# Fitting an antibody to a Kazal-like domain

How does an antibody grip a surface made largely of loops, where exposed backbone, greasy side chains and charges of both signs lie close together? Burying a polar group costs it its water, so it needs a new partner, while nonpolar groups need a matching shape. Our target, a Kazal-like domain-containing protein from Bacteroidota, poses both problems.

Target: MKRILIAALCFLLCQATCKETSQCKGEPQPDCACTMQYDPVCGCDGKTYGNACSAACAGVKKWTAGECP

Starting antibody Fv, our first lead: VH: EVQLVESGAEVKKPGSSVKVSCKASGDTFSNSYISWVRQAPGQGLEWMGGITPKNGDTNYAQKFQGRVTITADESTSTAYMELSSLRSEDTAVYYCARYSFLESSGGRYLPAMDVWGQGTTVTVSS VL: QSALTQPASVSGSLGQSVTISCTGSSSDVGRLETVSWYQQHPGKAPNLMIYDSNRASGVSNRFSGSKSGNTASLTISGLQAEDEADYYCSSVKKGSDHVFGGGTKLTVL

Backbone model:
Amino acid sequence: MKRILIAALCFLLCQATCKETSQCKGEPQPDCACTMQYDPVCGCDGKTYGNACSAACAGVKKWTAGECP
Amino acid sequence: EVQLVESGAEVKKPGSSVKVSCKASGDTFSNSYISWVRQAPGQGLEWMGGITPKNGDTNYAQKFQGRVTITADESTSTAYMELSSLRSEDTAVYYCARYSFLESSGGRYLPAMDVWGQGTTVTVSS
Amino acid sequence: QSALTQPASVSGSLGQSVTISCTGSSSDVGRLETVSWYQQHPGKAPNLMIYDSNRASGVSNRFSGSKSGNTASLTISGLQAEDEADYYCSSVKKGSDHVFGGGTKLTVL
């Protein structure tokens, strides 16, 4: 009983604190090192990034090759 | 505010080498890409290459491959460009510039050289 | 020949508008959408003015960039004496190989 209630409370707290952190985008990575090779990707956030590494450094978790439509 | 300050003017003889420095101040040097661009007297801008200081990764324009070496020292926030086997045609102003992806109104990150050094004049003469 | 072609010079009167063109020698300019514009006064470093259709920080709204087909354009309205300078377009294709146009000298009459 207590484990189920704790898990439910933890899930609700994660939802409240995660409303700023989407399934698409987490925290930016300030120590990333990327080449500036232009090979654009479309992030799940609807933005076109200069390359996959730059998208990942901005915290984007999923992307597709090419510019966003 | 980020600034790039380059080393002083140089006079060189043909066949020698020159090494120009580019010190970043104000903002961050890490996560930057430092490009080198030259301009011969009365001529246009010519991209030479660049470096990612954090990991030392470099790219060189084909014209300069084998003669240019670009390095960086993250601890001093300084990039270097060395051009060897100098000829009179290498007389030019040598600029360093920060190359970055800038966010546009359309939600795109676009490459541009947004901060430039003041330029270093290199004169190659006999 | 340069991959990006600019007119060698353009001129305009104070208060008028001018347009400086930048045409790719192939369709790469129209397909990459990575054109940027730089202003250079005599004896000074270049300064970023426009990337694609956006103004760099601190750049007057008299400057605008556009693209149609294989040609990018820099338009300067309300010409002022301080606009007299050299202007360069630049593009990057896939990868990191940068190219500059040959430059355009703007004379303000």

Residues are numbered sequentially along each chain. All structures here are computed, so read every binding effect as a prediction, not a measurement.

## Leucine in place of heavy-chain Thr52

Problem: Would this CDR-H2 variant be preferred over the starting design?

Solution: No, the starting design is predicted to bind better. Threonine hydrogen-bonds to the backbone of target Cys34, which a leucine side chain cannot do. That loss may matter here, but the variant cannot be placed reliably enough to tell.

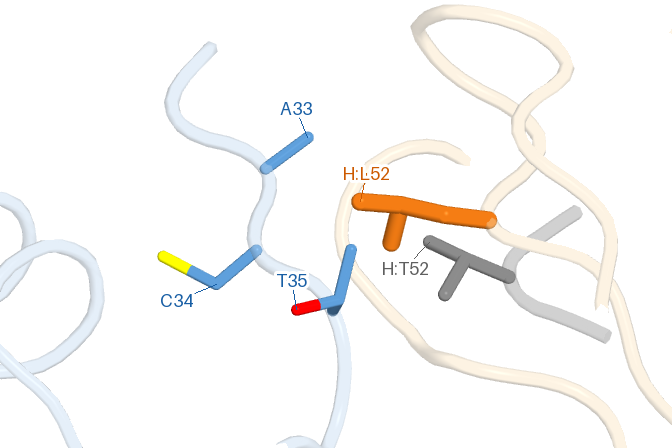
Leucine (orange) in place of heavy-chain Thr52 (gray), with target Ala33, Cys34 and Thr35 (blue). Only one of the repeated predictions is pictured each time, with dashes for its possible hydrogen bonds; some don't hold up in repeat predictions, and the text doesn't count them.

## Arginine in place of heavy-chain Glu103

Problem: How would binding shift with this charge reversal in CDR-H3?

Solution: It is expected to weaken. Glutamate forms a salt bridge with target Lys47. The variant yields no dependable bound structure, but arginine presumably turns that attraction into repulsion.

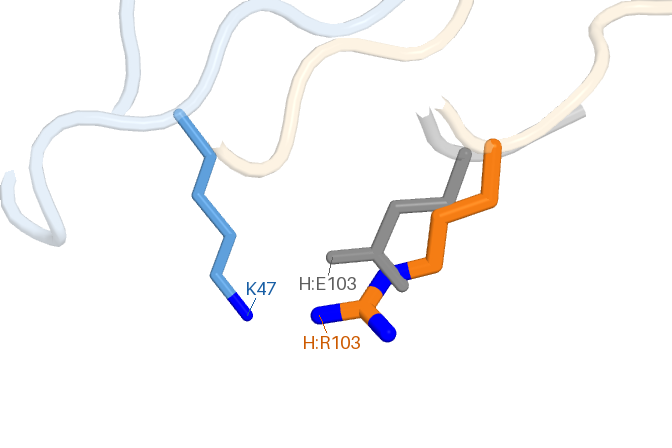
Arginine in place of heavy-chain Glu103, with target Lys47.

## Lysine in place of light-chain Glu33

Problem: How would you rate this charge reversal in CDR-L1?

Solution: Harmful, by prediction. Glutamate sits near the like-charged target Glu67, so lysine looks attractive on paper. Yet the variant's position on the target becomes uncertain, and the contacts do not explain why.

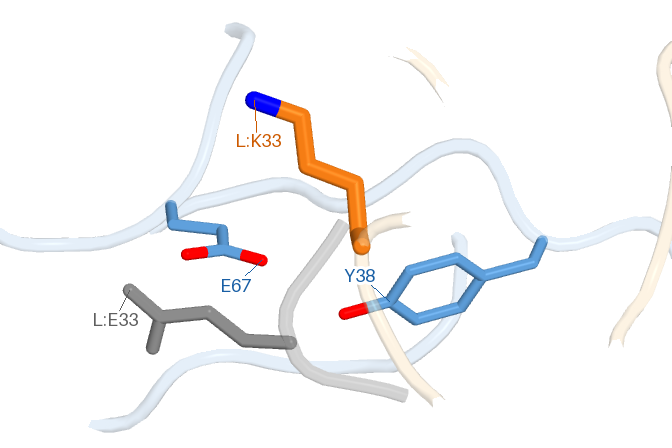
Lysine in place of light-chain Glu33, with target Tyr38 and Glu67.

## Alanine in place of heavy-chain Tyr109

Problem: What is the binding outcome of removing this CDR-H3 ring?

Solution: A predicted reduction. Tyrosine rests against target Tyr49 while its backbone hydrogen-bonds to that of target Thr48. Alanine could make the same bond, but no convincing complex emerges, suggesting that the ring helps hold this segment in place.

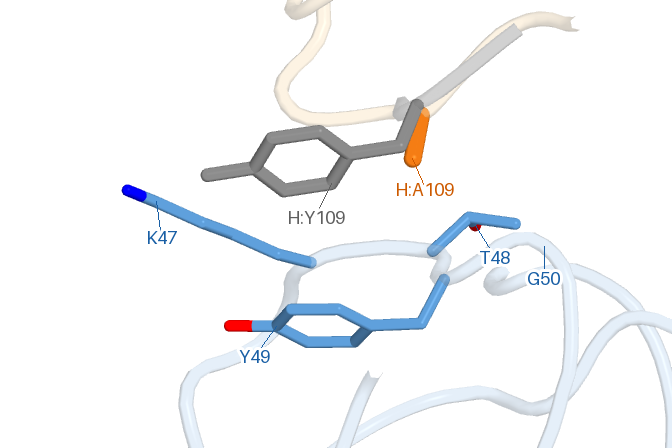
Alanine in place of heavy-chain Tyr109, with target Thr48 and Tyr49.

## Tyrosine in place of heavy-chain Asn31

Problem: Would this CDR-H1 variant engage the target better than the current lead?

Solution: No; they are predicted to bind about equally. Asparagine hydrogen-bonds to the backbone of target Pro30. Tyrosine bonds instead to the backbone of target Asp31 and lies along target Asp31, Cys32 and Ala33. However, heavy-chain Lys54 loses its packing against target Asp31, and light-chain Gly95 loses its backbone bond to target Tyr38. Gains and losses may cancel, and the starting design stays.

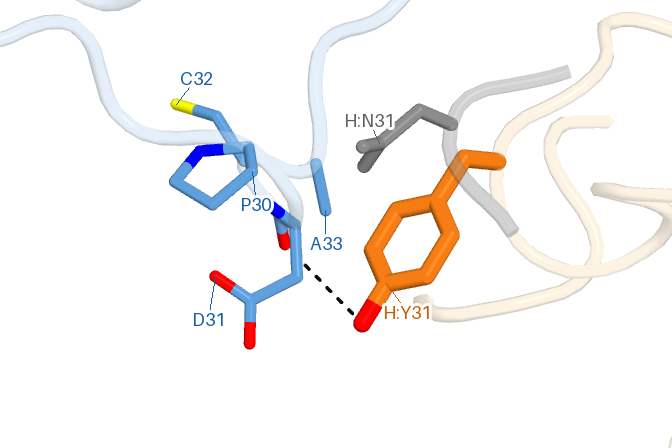
Tyrosine in place of heavy-chain Asn31, with target Pro30 through Ala33.

## Valine in place of heavy-chain Tyr99

Problem: How would binding shift with this smaller residue in CDR-H3?

Solution: It is predicted to strengthen, making this variant the current lead. Both side chains touch target Met36, so valine may simply accommodate the methionine more comfortably. Elsewhere, light-chain Ser96 now meets target Gln37, while light-chain Lys94 gives up its packing and salt bridge with target Asp39.

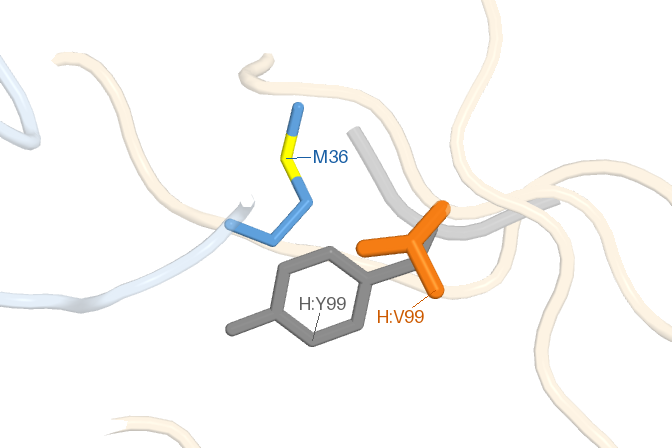
Valine in place of heavy-chain Tyr99, with target Met36.

## Tyrosine in place of heavy-chain Phe101

Problem: How would you rate adding a hydroxyl to this CDR-H3 ring?

Solution: Very harmful, according to the prediction. Phenylalanine nestles among target Met36, Gly50 and Ser54, whereas the variant finds no trustworthy fit. The site may have little room for an extra polar group.

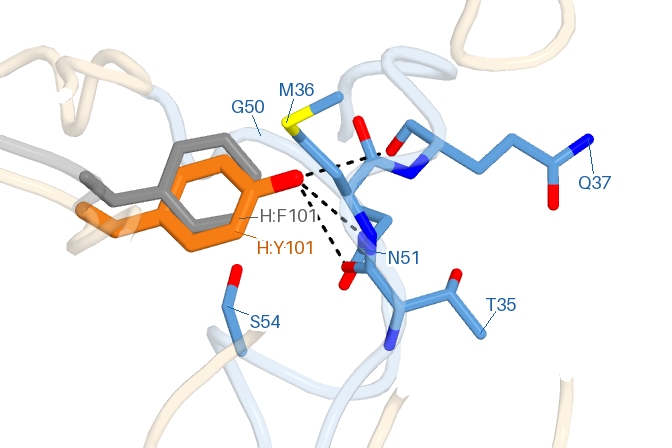
Tyrosine in place of heavy-chain Phe101, with target Met36, Gly50 and Ser54.

## Valine in place of heavy-chain Tyr109

Problem: What comes of putting a branched hydrophobic residue at this CDR-H3 position?

Solution: A large reduction in predicted binding. The lead's backbone bond to target Thr48 and packing against target Tyr49 give way to an uncertain arrangement. Since alanine also falls short, the broad aromatic face probably offers something that small nonpolar groups cannot.

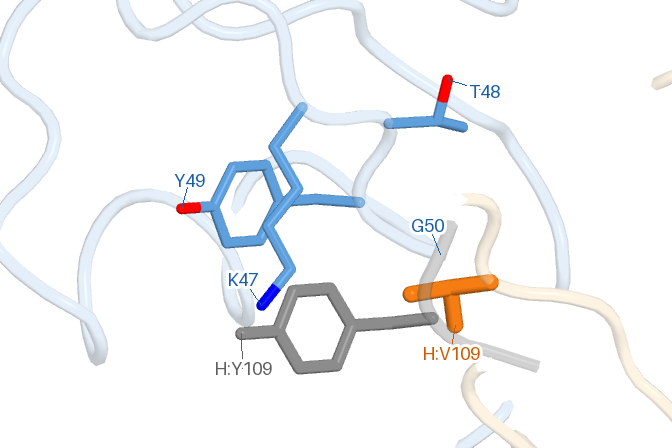
Valine in place of heavy-chain Tyr109, with target Thr48 and Tyr49.

## Alanine in place of heavy-chain Val99

Problem: Would a variant trimmed further at this CDR-H3 position be preferred over the current lead?

Solution: Yes, it is predicted to bind better, and alanine carries forward. Like valine, it touches target Met36, so the contacts alone do not explain the gain. The progression from tyrosine to valine to alanine suggests that less bulk lets the methionine settle in.

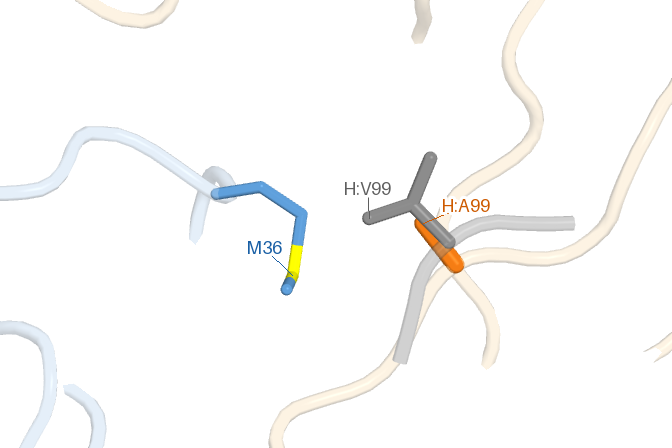
Alanine in place of heavy-chain Val99, with target Met36.

## Leucine in place of heavy-chain Thr52 and valine in place of heavy-chain Ala112

Problem: How would binding shift with these CDR-H2 and CDR-H3 changes together?

Solution: It is expected to strengthen, and both join the current lead. Threonine touches target Ala33 and bonds to the backbone of target Cys34; leucine trades that bond for broader packing across target Ala33, Cys34 and Thr35. Heavy-chain Asn31 also reaches target Ala33, while heavy-chain Lys54 and light-chain Ser96 stop packing against target Asp31 and Gln37, respectively.

Neither residue at heavy-chain position 112 contacts the target consistently. Why does leucine fare differently now? The new valine or the earlier trimming of heavy-chain position 99 may alter how the loops sit, but neither change in this pair can take sole credit.

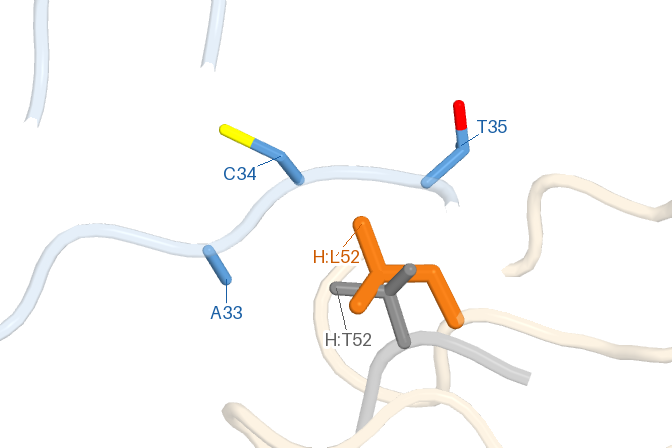
Leucine in place of heavy-chain Thr52, with target Ala33, Cys34 and Thr35.

## Glutamine in place of light-chain Thr34 and aspartate in place of light-chain Lys93

Problem: How would you rate this pair of CDR-L1 and CDR-L3 changes?

Solution: Harmful to computed binding. Glutamine keeps threonine's packing against target Tyr38 and adds hydrogen bonds to target Tyr38 and Glu67. Lysine only grazes that tyrosine, aspartate makes no lasting contact, and heavy-chain Phe101 loses touch with target Asn51. The new bonds may not repay the cost of shedding water, or added negative charge may suit the site's acidic residues poorly. We cannot separate the two.

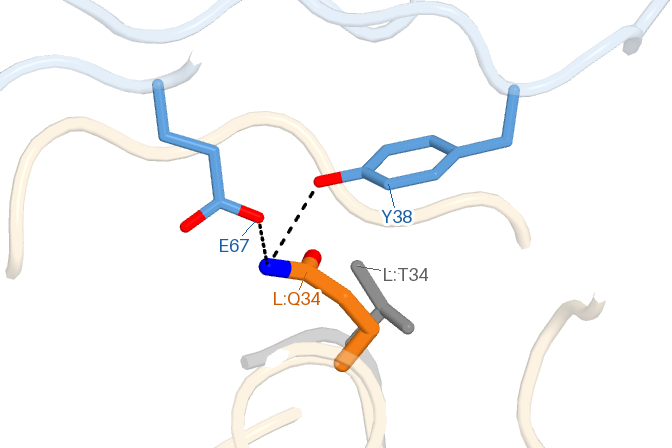
Glutamine in place of light-chain Thr34, with target Tyr38 and Glu67.

## Tyrosine in place of light-chain Val92

Problem: What is the binding outcome of adding a ring in CDR-L3?

Solution: No meaningful shift is predicted, so valine stays. Either residue leans on target Tyr38, and heavy-chain Asn31 gains contact with target Asp31. The extra bulk appears tolerated but unrewarded.

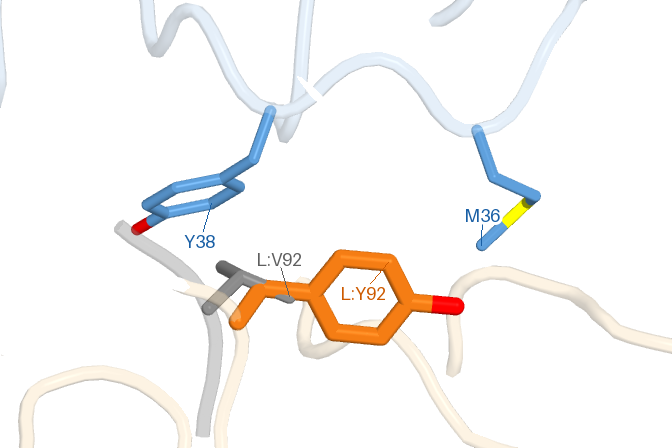
Tyrosine in place of light-chain Val92, with target Met36 and Tyr38.

## Valine in place of heavy-chain Phe101

Problem: Would this CDR-H3 variant be preferred for engaging the target?

Solution: No, the current lead is predicted to bind far better. Its phenylalanine spans target Met36, Gly50, Asn51 and Ser54. Valine is probably too short to cover that surface, and no reliable binding geometry appears.

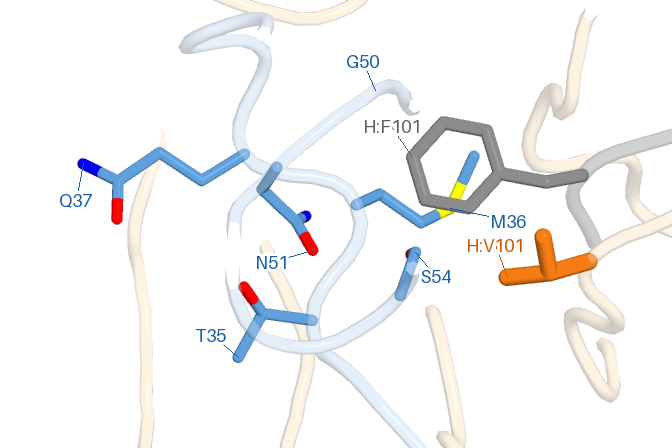
Valine in place of heavy-chain Phe101, with target Met36, Gly50, Asn51 and Ser54.

## Glycine in place of heavy-chain Arg108

Problem: How would binding shift without this CDR-H3 side chain?

Solution: It is expected to weaken sharply. Arginine lies against target Thr48 and forms a salt bridge with target Glu67; glycine merely brushes the threonine. Heavy-chain Gly107 also loses its backbone bond to target Thr48, and heavy-chain Glu103 its packing against target Lys47. Glycine's flexibility may loosen the surrounding loop.

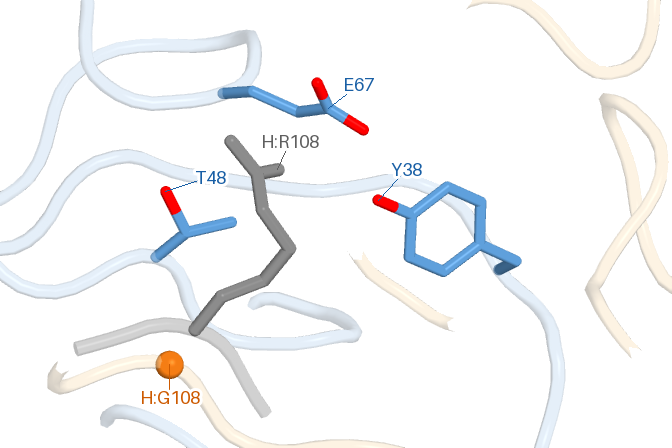
Glycine in place of heavy-chain Arg108, with target Tyr38, Thr48 and Glu67.

## Glutamate in place of heavy-chain Ser100 and tyrosine in place of heavy-chain Phe101

Problem: How would you rate these neighboring CDR-H3 changes?

Solution: Very harmful to predicted binding. Glutamate, like serine, only skims target Met36. Tyrosine hydrogen-bonds to that methionine's backbone and still touches target Met36 and Gly50, but loses target Asn51 and Ser54. Light-chain Asp97 also gains contact with the methionine. A poorer ring fit would agree with the earlier tyrosine variant, though glutamate may contribute too.

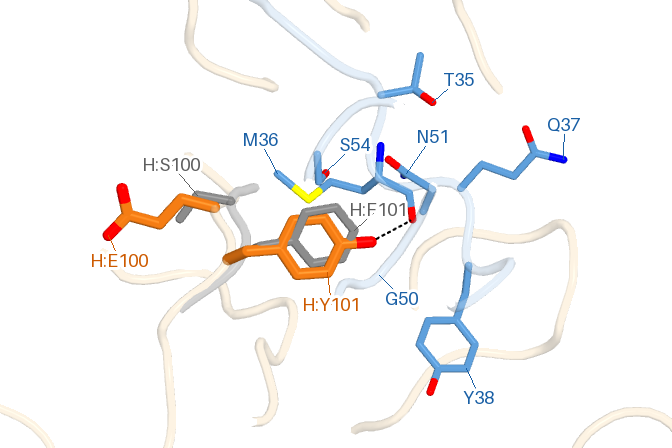
Tyrosine in place of heavy-chain Phe101 and glutamate in place of heavy-chain Ser100, with target Met36, Gly50, Asn51 and Ser54.

## What does this target want from a binder?

The best design overall has three heavy-chain changes: leucine in place of Thr52, alanine in place of Tyr99 and valine in place of Ala112. It is predicted to bind far better than the start, with moderate confidence in its modeled interface.

Final design: VH: EVQLVESGAEVKKPGSSVKVSCKASGDTFSNSYISWVRQAPGQGLEWMGGILPKNGDTNYAQKFQGRVTITADESTSTAYMELSSLRSEDTAVYYCARASFLESSGGRYLPVMDVWGQGTTVTVSS VL: QSALTQPASVSGSLGQSVTISCTGSSSDVGRLETVSWYQQHPGKAPNLMIYDSNRASGVSNRFSGSKSGNTASLTISGLQAEDEADYYCSSVKKGSDHVFGGGTKLTVL

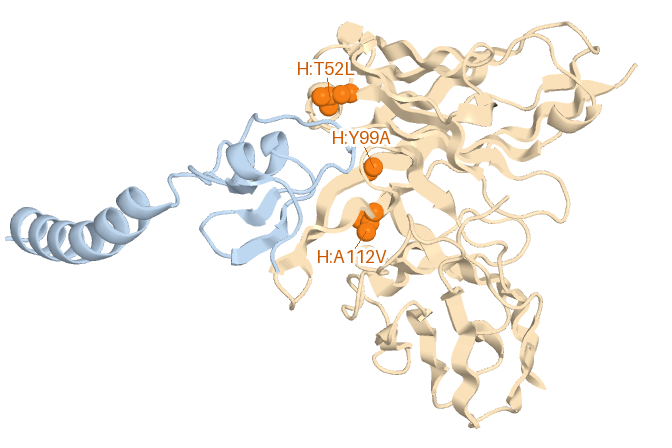
The final complex, with the target pale blue, the binder pale orange and side chains that differ from the start as orange spheres.

The predictions favor an interface carried by heavy-chain CDR-H3. That loop needs a small residue at position 99 beside target Met36, phenylalanine at 101 reaching from that methionine to target Ser54, and tyrosine at 109 against target Tyr49. Heavy-chain Glu103 and Arg108 complement the charges of target Lys47 and Glu67, while the loop's backbone pairs with target Thr48.

Heavy-chain Leu52 is favored in the company of heavy-chain Ala99 and Val112, but not alone in the starting design. Around target Tyr38, light-chain Thr34 and Val92 suffice.

The predictions argue against shrinking either of those heavy-chain rings, adding a hydroxyl to heavy-chain Phe101, removing the side chain of heavy-chain Arg108, or reversing the charge of heavy-chain Glu103 or light-chain Glu33. They favor preserving packing over simply adding hydrogen bonds.